# Fitting a two-helix minibinder to an ArsR/SmtB transcription factor

A phenylalanine juts from the first helix of the target, an ArsR/SmtB family transcription factor from Agrilactobacillus fermenti. It belongs to a largely hydrophobic surface, bordered by charged residues, that faces both helices of a 93-residue minibinder. All structures and binding effects here are computed, and none has been measured.

Target sequence: MQEQALKEFERDVVYLDALSNETRQKIIILLGSHLEEGLTVNELAEKLELSQPATSHNLKALKDVGMISSTRSGTQQFYYLTLDETILRLESLLAAVKASYPYSAAAKVIESERKSKK

Starting binder: EEEEEEEEEEEEEERILSLIFHIFQIFNGLKNFRELVRKKAEERIEEEEEEEEEEEEEEEEEEEIYKEVFEENYDFLLEFLLEMSDEFEEALQ

This is the structural model for those sequences.
């Protein structure tokens, strides 16, 4: 059980490094406030009070780990928050940890059986 | 009354931002745990190097030391993640 948690923890290391920077955290928050329309590099740079090259550098780091995505619209590129995989990896880590705690594992098994009998 | 749609959009935005902050809190705790394990493992490795030189097996021993330190400190990770779990799962809904 601890071996599985170690594997999940090591797999999530890329997210730890990507989120260790305050600027990248601000980018995630800004994109969370603009889920439907997204934001361009220029809009992000203005809100962050950074140059466009510095902003693009941070966007690349987040896009490389899959926390944001982009779509081209006309001559501009819009960035969007995409946390689906990050959430799944966190859920997997939490499940591995709960499986190693006997009380929590027993409670989750009981709840799972109740839902499946619907 | 015609502004109910704006209120619902603001409530969803608040839920998404809450989820983001919970994710940040979890990853910040994981980062601190990773640094704790790394620091303790490095200290243990340095102590062994001072006693005698270990020739061809150093890389395997370093990996085993890291695993041992991770296992020794696993209860801290367990307690942290169990505390965060209820809040994170609630934020997902």
């Amino acid at each position: 059980m601890q071996e599985q948690a170690l594997k999940e923890f090591e797999r999530d290391v890329v997210y730890l490094d990507a989120l260790s920077n305050e600027t990248r955290q601000k980018i995630i928050i800004l994109l969370g406030s603009h889920l439907e329309e997204g934001l361009t590099v220029n809009e992000l740079a203005e809100k962050l009070e950074l140059s466009q090259p510095a902003t693009s550098h941070n966007l690349k780091a987040l896009k490389d780990v899959g926390m944001i995505s982009s779509t081209r619209s006309g001559t501009q590129q819009f960035y969007y928050l995409t946390l689906d995989e990050t959430i799944l990896r966190l859920e997997s880590l939490l499940a591995a940890v709960k499986a190693s705690y006997p009380y929590s594992a027993a409670a989750k098994v009981i709840e799972s059986e109740r839902k499946s009998k619907k | 009354e015609e502004e109910e749609e704006e209120e619902e959009e603001e409530e969803e935005e608040e839920r998404i931002l809450s989820l983001i902050f919970h994710i940040f809190q979890i990853f910040n705790g994981l980062k601190n745990f990773r640094e704790l394990v790394r620091k303790k493992a490095e200290e243990r490795i340095e102590e062994e190097e001072e006693e005698e030189e270990e020739e061809e097996e150093e890389e395997e021993e370093e990996e085993e030391i890291y695993k041992e330190v991770f296992e020794e400190n696993y209860d801290f990770l367990l307690e942290f993640l169990l505390e965060m779990s209820d809040e994170f799962e609630e934020a997902l809904q």

Each mutant is built from and compared with the template, the best design so far. Substitutions are always in the binder.

## Around target F9 and K98

Is L to E at position 30, with L to A at 82, predicted to improve on the template?

Result: No, it is a large step backward, with no reliable pose. In the template, binder L30 sits against target F9, L16 and L93, and binder L82 against target Y101. Glutamate probably suits that oily pocket poorly, though shortening L82 may also cost something.

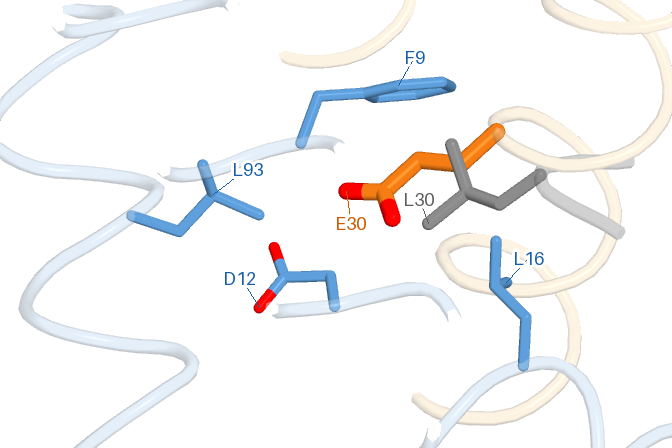
L to E at binder position 30 near target F9, L16 and L93, with the old side chain gray, the new one orange and target residues blue. Throughout, dashed lines are the polar contacts of just the one model drawn; a bond that most other predictions lack is treated as absent in the text.

Does the mutant with S to E at position 85 and E to D at 89 hold the target more tightly?

Result: Seemingly not; its predicted grip loosens, and its placement is uncertain. On helix 2 of the template, S85 hydrogen-bonds to target K98 and E89 forms a salt bridge with it. Both new residues are acidic, so geometry may matter here as well as charge.

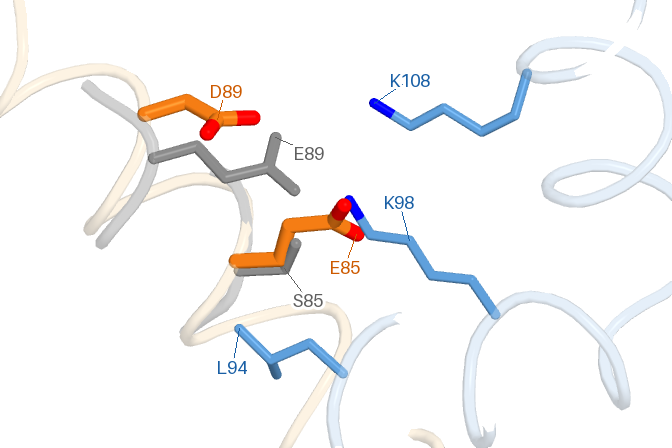
S to E at 85 and E to D at 89, overlaid on the template's pose near target L94 and K98.

Does S to E at position 85, with F to L at 88, raise, lower or preserve binding?

Result: It lowers predicted binding, and the model cannot settle on a pose. Binder F88 rests on target L90 and L94, which a smaller leucine may cover less well. Glutamate at 85 is shared with the previous mutant and could also be responsible.

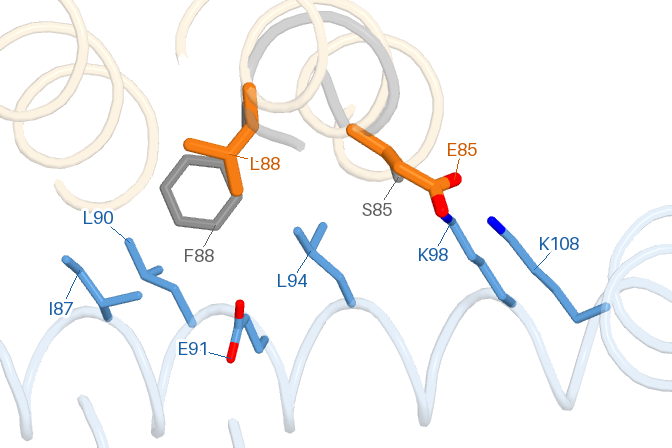
F to L at 88 and S to E at 85, overlaid on the template's pose near target L90, L94 and K98.

## The hydrophobic middle

After L to W at position 19, F to W at 24 and Y to Q at 74, how well does the binder bind?

Result: Probably far less well than before, with no dependable complex modelled. Binder L19 only grazes target I87, but binder F24 nestles among target L19, Q25, I28 and I29, where tryptophan may be too bulky. Glutamine also removes the binder Y74 ring, which lies against target Q2, A5 and S100.

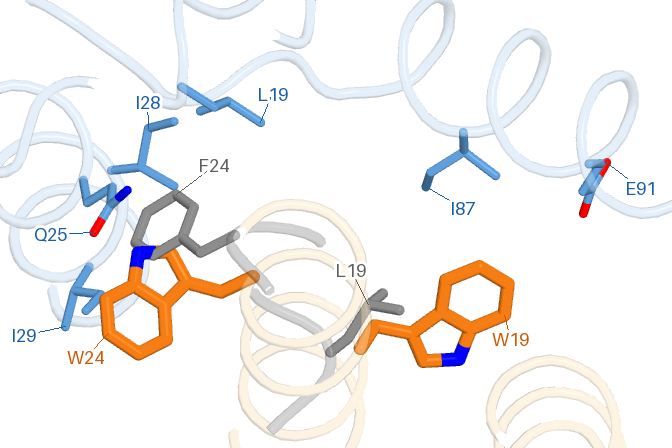
F to W at 24 and L to W at 19, near target L19, I28, I29 and I87.

Are F to E at position 27 and L to Q at 81 tolerated without loss of affinity?

Result: No, predicted affinity falls sharply, and the pose is unresolved. Binder F27 fits among target Y15, L16, L19, T86 and L90, while binder L81 meets target L93, L94 and V97. Burying polar groups in these patches would mean stripping away their water with little in return.

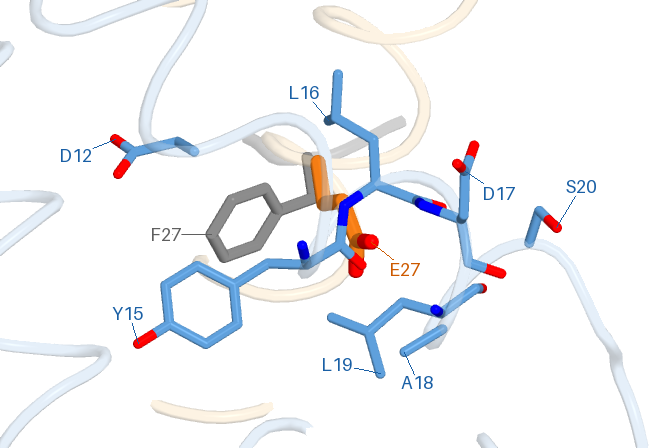
F to E at 27, overlaid on the template's pose near target Y15, L16 and L19.

With F to Y at position 27 and L to E at 78, does the mutant bind more tightly than the template?

Result: No, predicted binding is essentially unchanged. Binder Y27 keeps the phenylalanine's partners, and binder E78 still lies against target V97 and Y101. Target V97 trades contact with binder L81 for binder L82. Position 78 may be exposed enough for a charged tip to reach water.

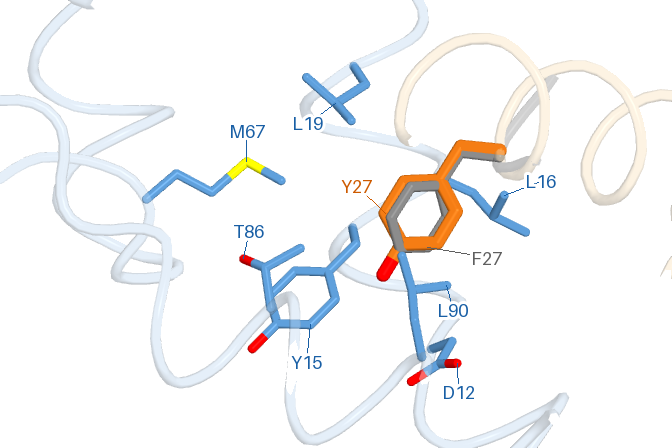
F to Y at 27, near target Y15, L16, L19, T86 and L90.

Is I to Y at position 23, with L to I at 30, predicted to be an improvement?

Result: No, it is a major setback and yields no trustworthy pose. Tyrosine may crowd the spot where binder I23 touches target L90. Isoleucine keeps position 30 hydrophobic, but it branches nearer the backbone and may fit target F9, L16 and L93 differently.

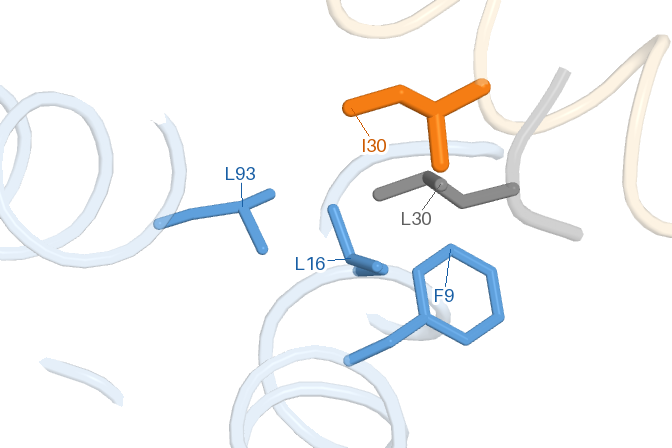
L to I at 30, near target F9, L16 and L93.

## The aromatic residues of helix 2 and their neighbors

Do Y to A at position 66 and F to V at 88 tighten the binder's hold?

Result: Seemingly not; the computed grip is much looser, with no clear placement. Binder Y66 only brushes target L6, F9 and E10, while binder F88 covers target L90 and L94. Shrinking both rings plausibly leaves gaps, at the interface or within the binder.

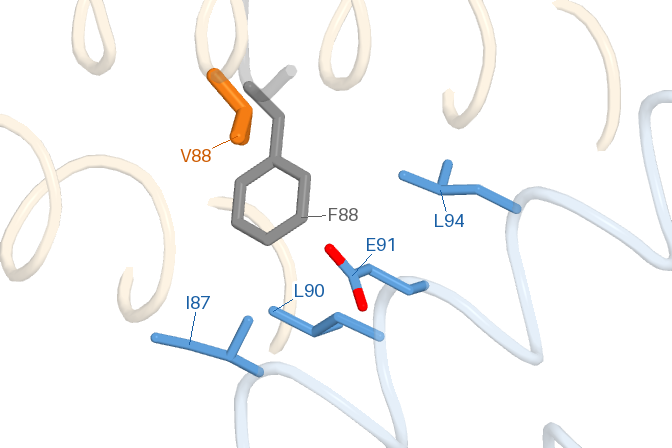
F to V at 88, overlaid on the template's pose near target L90 and L94.

Does Y to W at position 66, with F to H at 88, raise, lower or preserve binding?

Result: It lowers predicted binding and leaves the pose in doubt. Histidine offers target L90 and L94 a smaller, more polar ring, while tryptophan adds bulk near target L6. Leucine, valine and histidine at 88 all appear in weaker mutants, hinting at a need for phenylalanine, though none is tested alone.

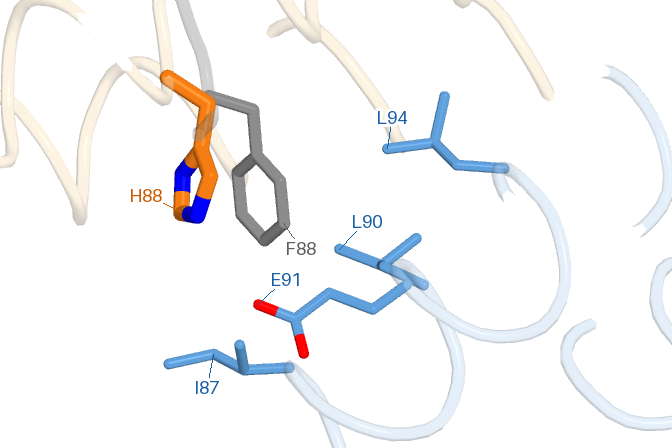
F to H at 88, near target I87, L90, E91 and L94.

How well does the binder bind after L to M at position 30, Y to M at 66 and F to S at 70?

Result: Probably much less well, and no convincing pose emerges. Binder F70 lies against target L6 and F9, a surface serine is too small to cover. All the substituted positions border target F9, so its surroundings may be disrupted from both helices at once.

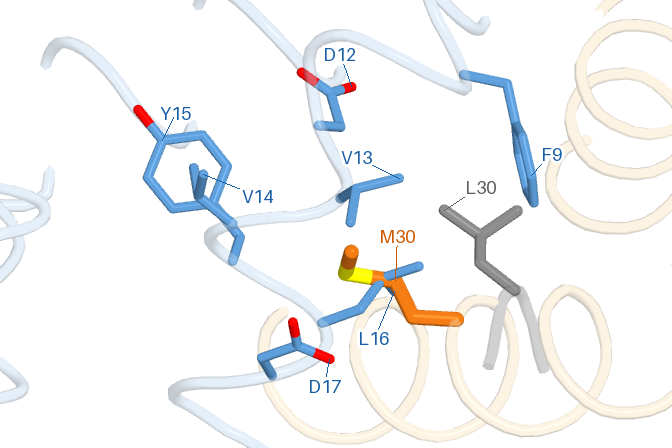
L to M at 30, overlaid on the template's pose near target F9, V13 and L16.

Are F to L at position 27 and Y to T at 74 tolerated without loss of affinity?

Result: No, affinity is predicted to drop. Binder L27 keeps target Y15, L16 and L19 but no longer reaches T86 or L90. Binder T74 loses the hydrogen bond to target S100 and only skims Q2 and V97. Binder F88 also leaves target L90 and L94, suggesting that smaller side chains unsettle the wider fit.

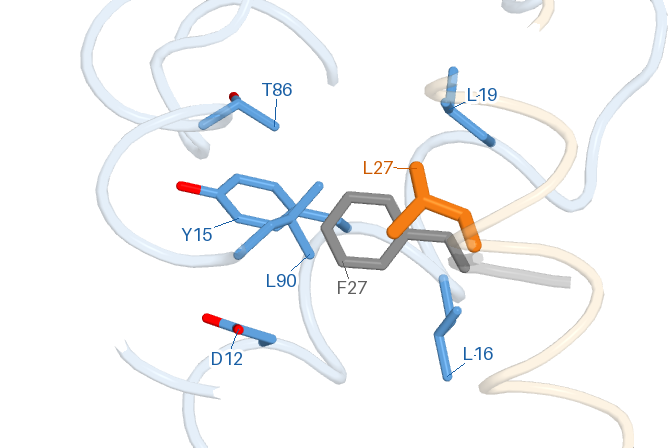
F to L at 27, near target Y15, L16, L19, T86 and L90.

## The loop at target L35 and the interface rim

With E to L at position 9 and I to M at 16, does the mutant bind more tightly?

Result: Yes, it is predicted to, and it becomes the template. Binder E9 has no lasting contact, whereas leucine rests against target E36. Binder M16 keeps target L35 and also reaches target L81. Binder E12 and E13 settle against target L35, though E13 loses its hydrogen bond to target S33 and approaches the like-charged E37. Added nonpolar contact and one less acid beside this acidic loop could both help.

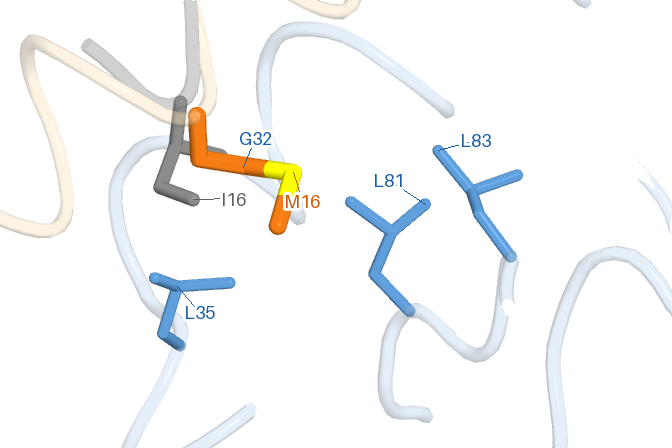
I to M at 16, near target G32, L35, L81 and L83.

Is L to Q at position 30, with E to Q at 89, predicted to improve on this template?

Result: No, it falls far behind, with no credible pose. Glutamine brings a polar amide to target F9, L16 and L93, and at 89 it cannot form a salt bridge with target K98. Every replacement for binder L30, polar or not, accompanies a large predicted loss, so its exact shape may matter.

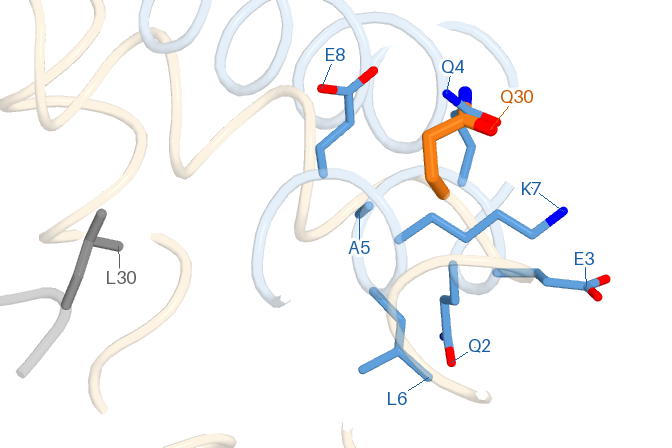
L to Q at 30, overlaid on the template's pose, with target Q2 through E8 drawn.

Does the mutant with E to Q at position 13, M to G at 16 and E to D at 89 hold on more tightly?

Result: Seemingly not; its predicted hold weakens greatly, and its position is unclear. Glycine removes the side chain facing target L35 and L81 and tends to destabilize helices. Aspartate shortens the reach to target K98. Glutamine might ease repulsion from target E37, but any such benefit is hidden.

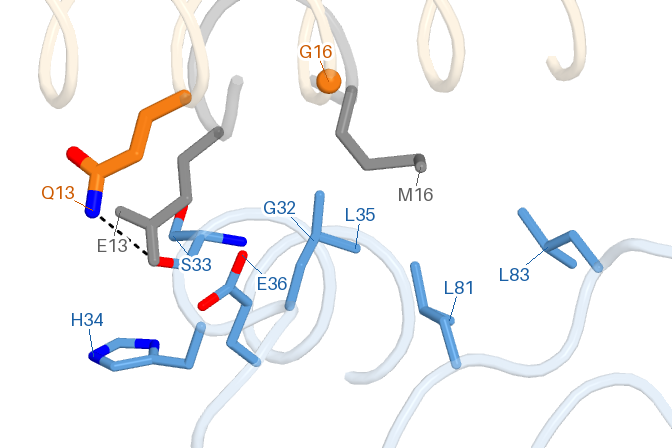
E to Q at 13 and M to G at 16, near target S33, L35, E36 and L81.

Do F to I at position 24, K to H at 31 and Y to F at 74 raise, lower or preserve binding?

Result: They lower it in the prediction. Binder I24 keeps target Q25 and I29 but loses L19 and I28. Binder H31, like the lysine, makes only glancing contact. Binder F74 still lies against target Q2 and A5 but has no hydroxyl for the hydrogen bond to S100, a possible source of the loss.

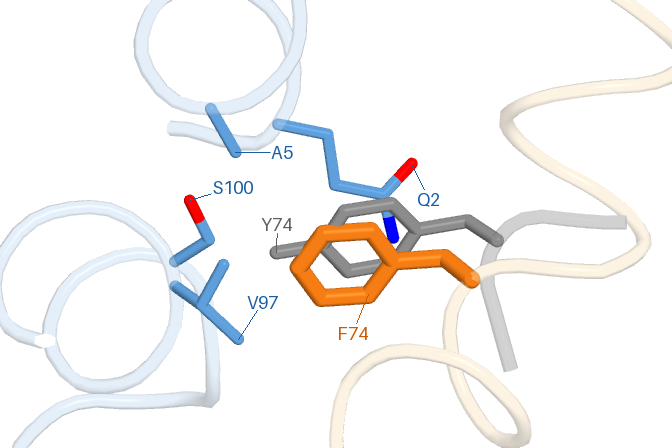
Y to F at 74, near target Q2, A5, V97 and S100.

After F to I at position 24, E to K at 42 and E to Y at 63, how well does the binder bind?

Result: Probably about as well as before. Binder I24 again gives up target L19 and I28, and position 42 stays clear of the target. Binder Y63 adds a hydrogen bond to target E10, where glutamate makes no steady contact. Either isoleucine costs little, or the gain offsets it.

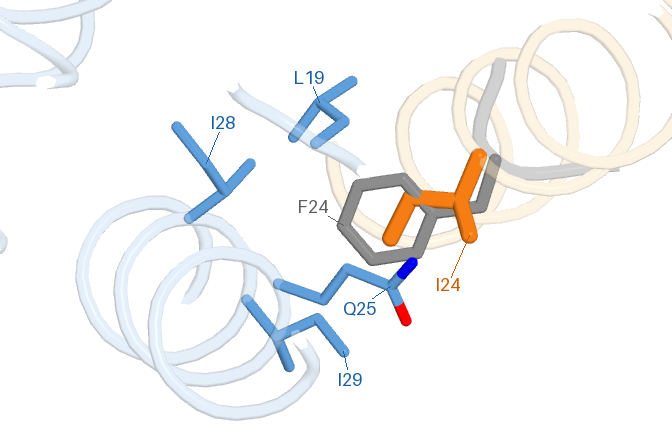
F to I at 24, near target L19, Q25, I28 and I29.

Are E to Y at position 63, K to R at 67 and L to R at 78 tolerated without loss of affinity?

Result: Yes, and predicted affinity improves greatly, making this the template. Binder Y63 again hydrogen-bonds to target E10. Where lysine only grazes target L6, binder R67 lies against it and forms a salt bridge with target E3. Binder R78 keeps target V97, exchanges Y101 for P102 and hydrogen-bonds to the S100 backbone. Binder S85 shifts from target K98 to L94. Long side chains with polar tips appear to suit this rim, although the credit cannot be divided.

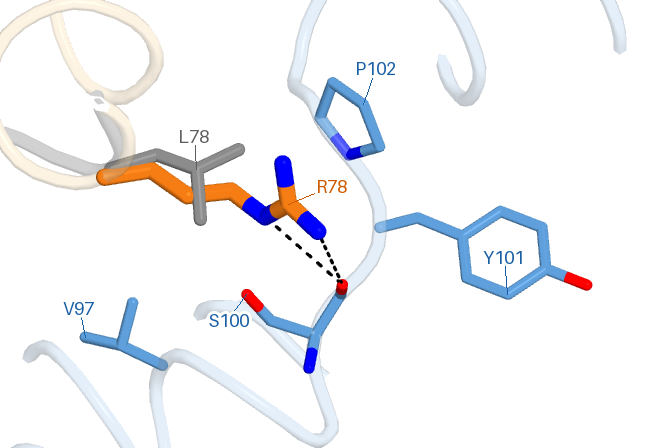
L to R at 78, near target V97, S100, Y101 and P102.

With M to Y at position 16, L to Y at 82 and E to Q at 89, does the mutant bind more tightly?

Result: No, predicted binding is far weaker. Binder Y16 keeps target L35 and L81, but binder Y82 loses the leucine's contacts with target V97 and K98. Binder Q89 gives up the salt bridge and only brushes K98. These losses point tentatively to helix 2.

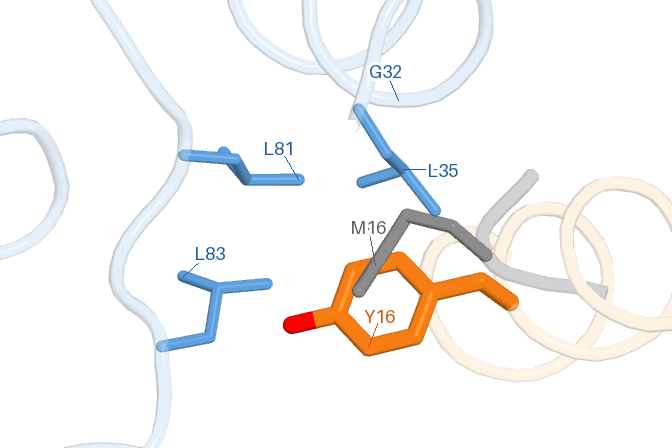
M to Y at 16, near target G32, L35, L81 and L83.

## The whole interface

The best design carries L9, M16, Y63, R67 and R78. It is predicted to bind far better than the starting binder, with a confidently modelled interface.

Final binder: EEEEEEEELEEEEERMLSLIFHIFQIFNGLKNFRELVRKKAEERIEEEEEEEEEEEEEEEEEYEIYREVFEENYDFLREFLLEMSDEFEEALQ

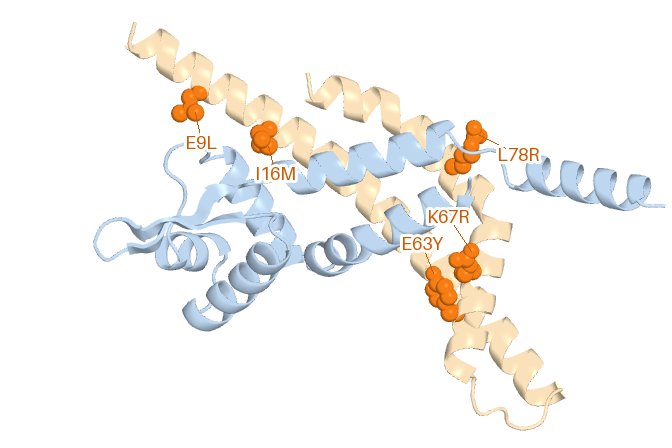
The final complex, with the target pale blue, the binder pale orange and the side chains that differ from the start as orange spheres.

What does this target want? Because the substitutions come in groups, each preference is an inference. The predictions favor a hydrophobic center: binder L30 and F70 around target F9, phenylalanine or tyrosine at 27, and binder L81 and F88 along the target helix bearing L90 to V97. At 24, phenylalanine makes fuller contact than isoleucine, though isoleucine can be accommodated.

At the edges, they favor binder L9 and M16 beside the target's L35 loop, and Y63 and R67 facing target E10 and E3. Binder Y74 and R78 supply hydrogen bonds to target S100, while binder L82 and E89 offer nonpolar contact and a negative charge to target K98.

They disfavor charges or amides in the hydrophobic center, smaller side chains at 27, 70, 74 and 88, glycine at 16, and any tested replacement for binder L30, S85 or E89.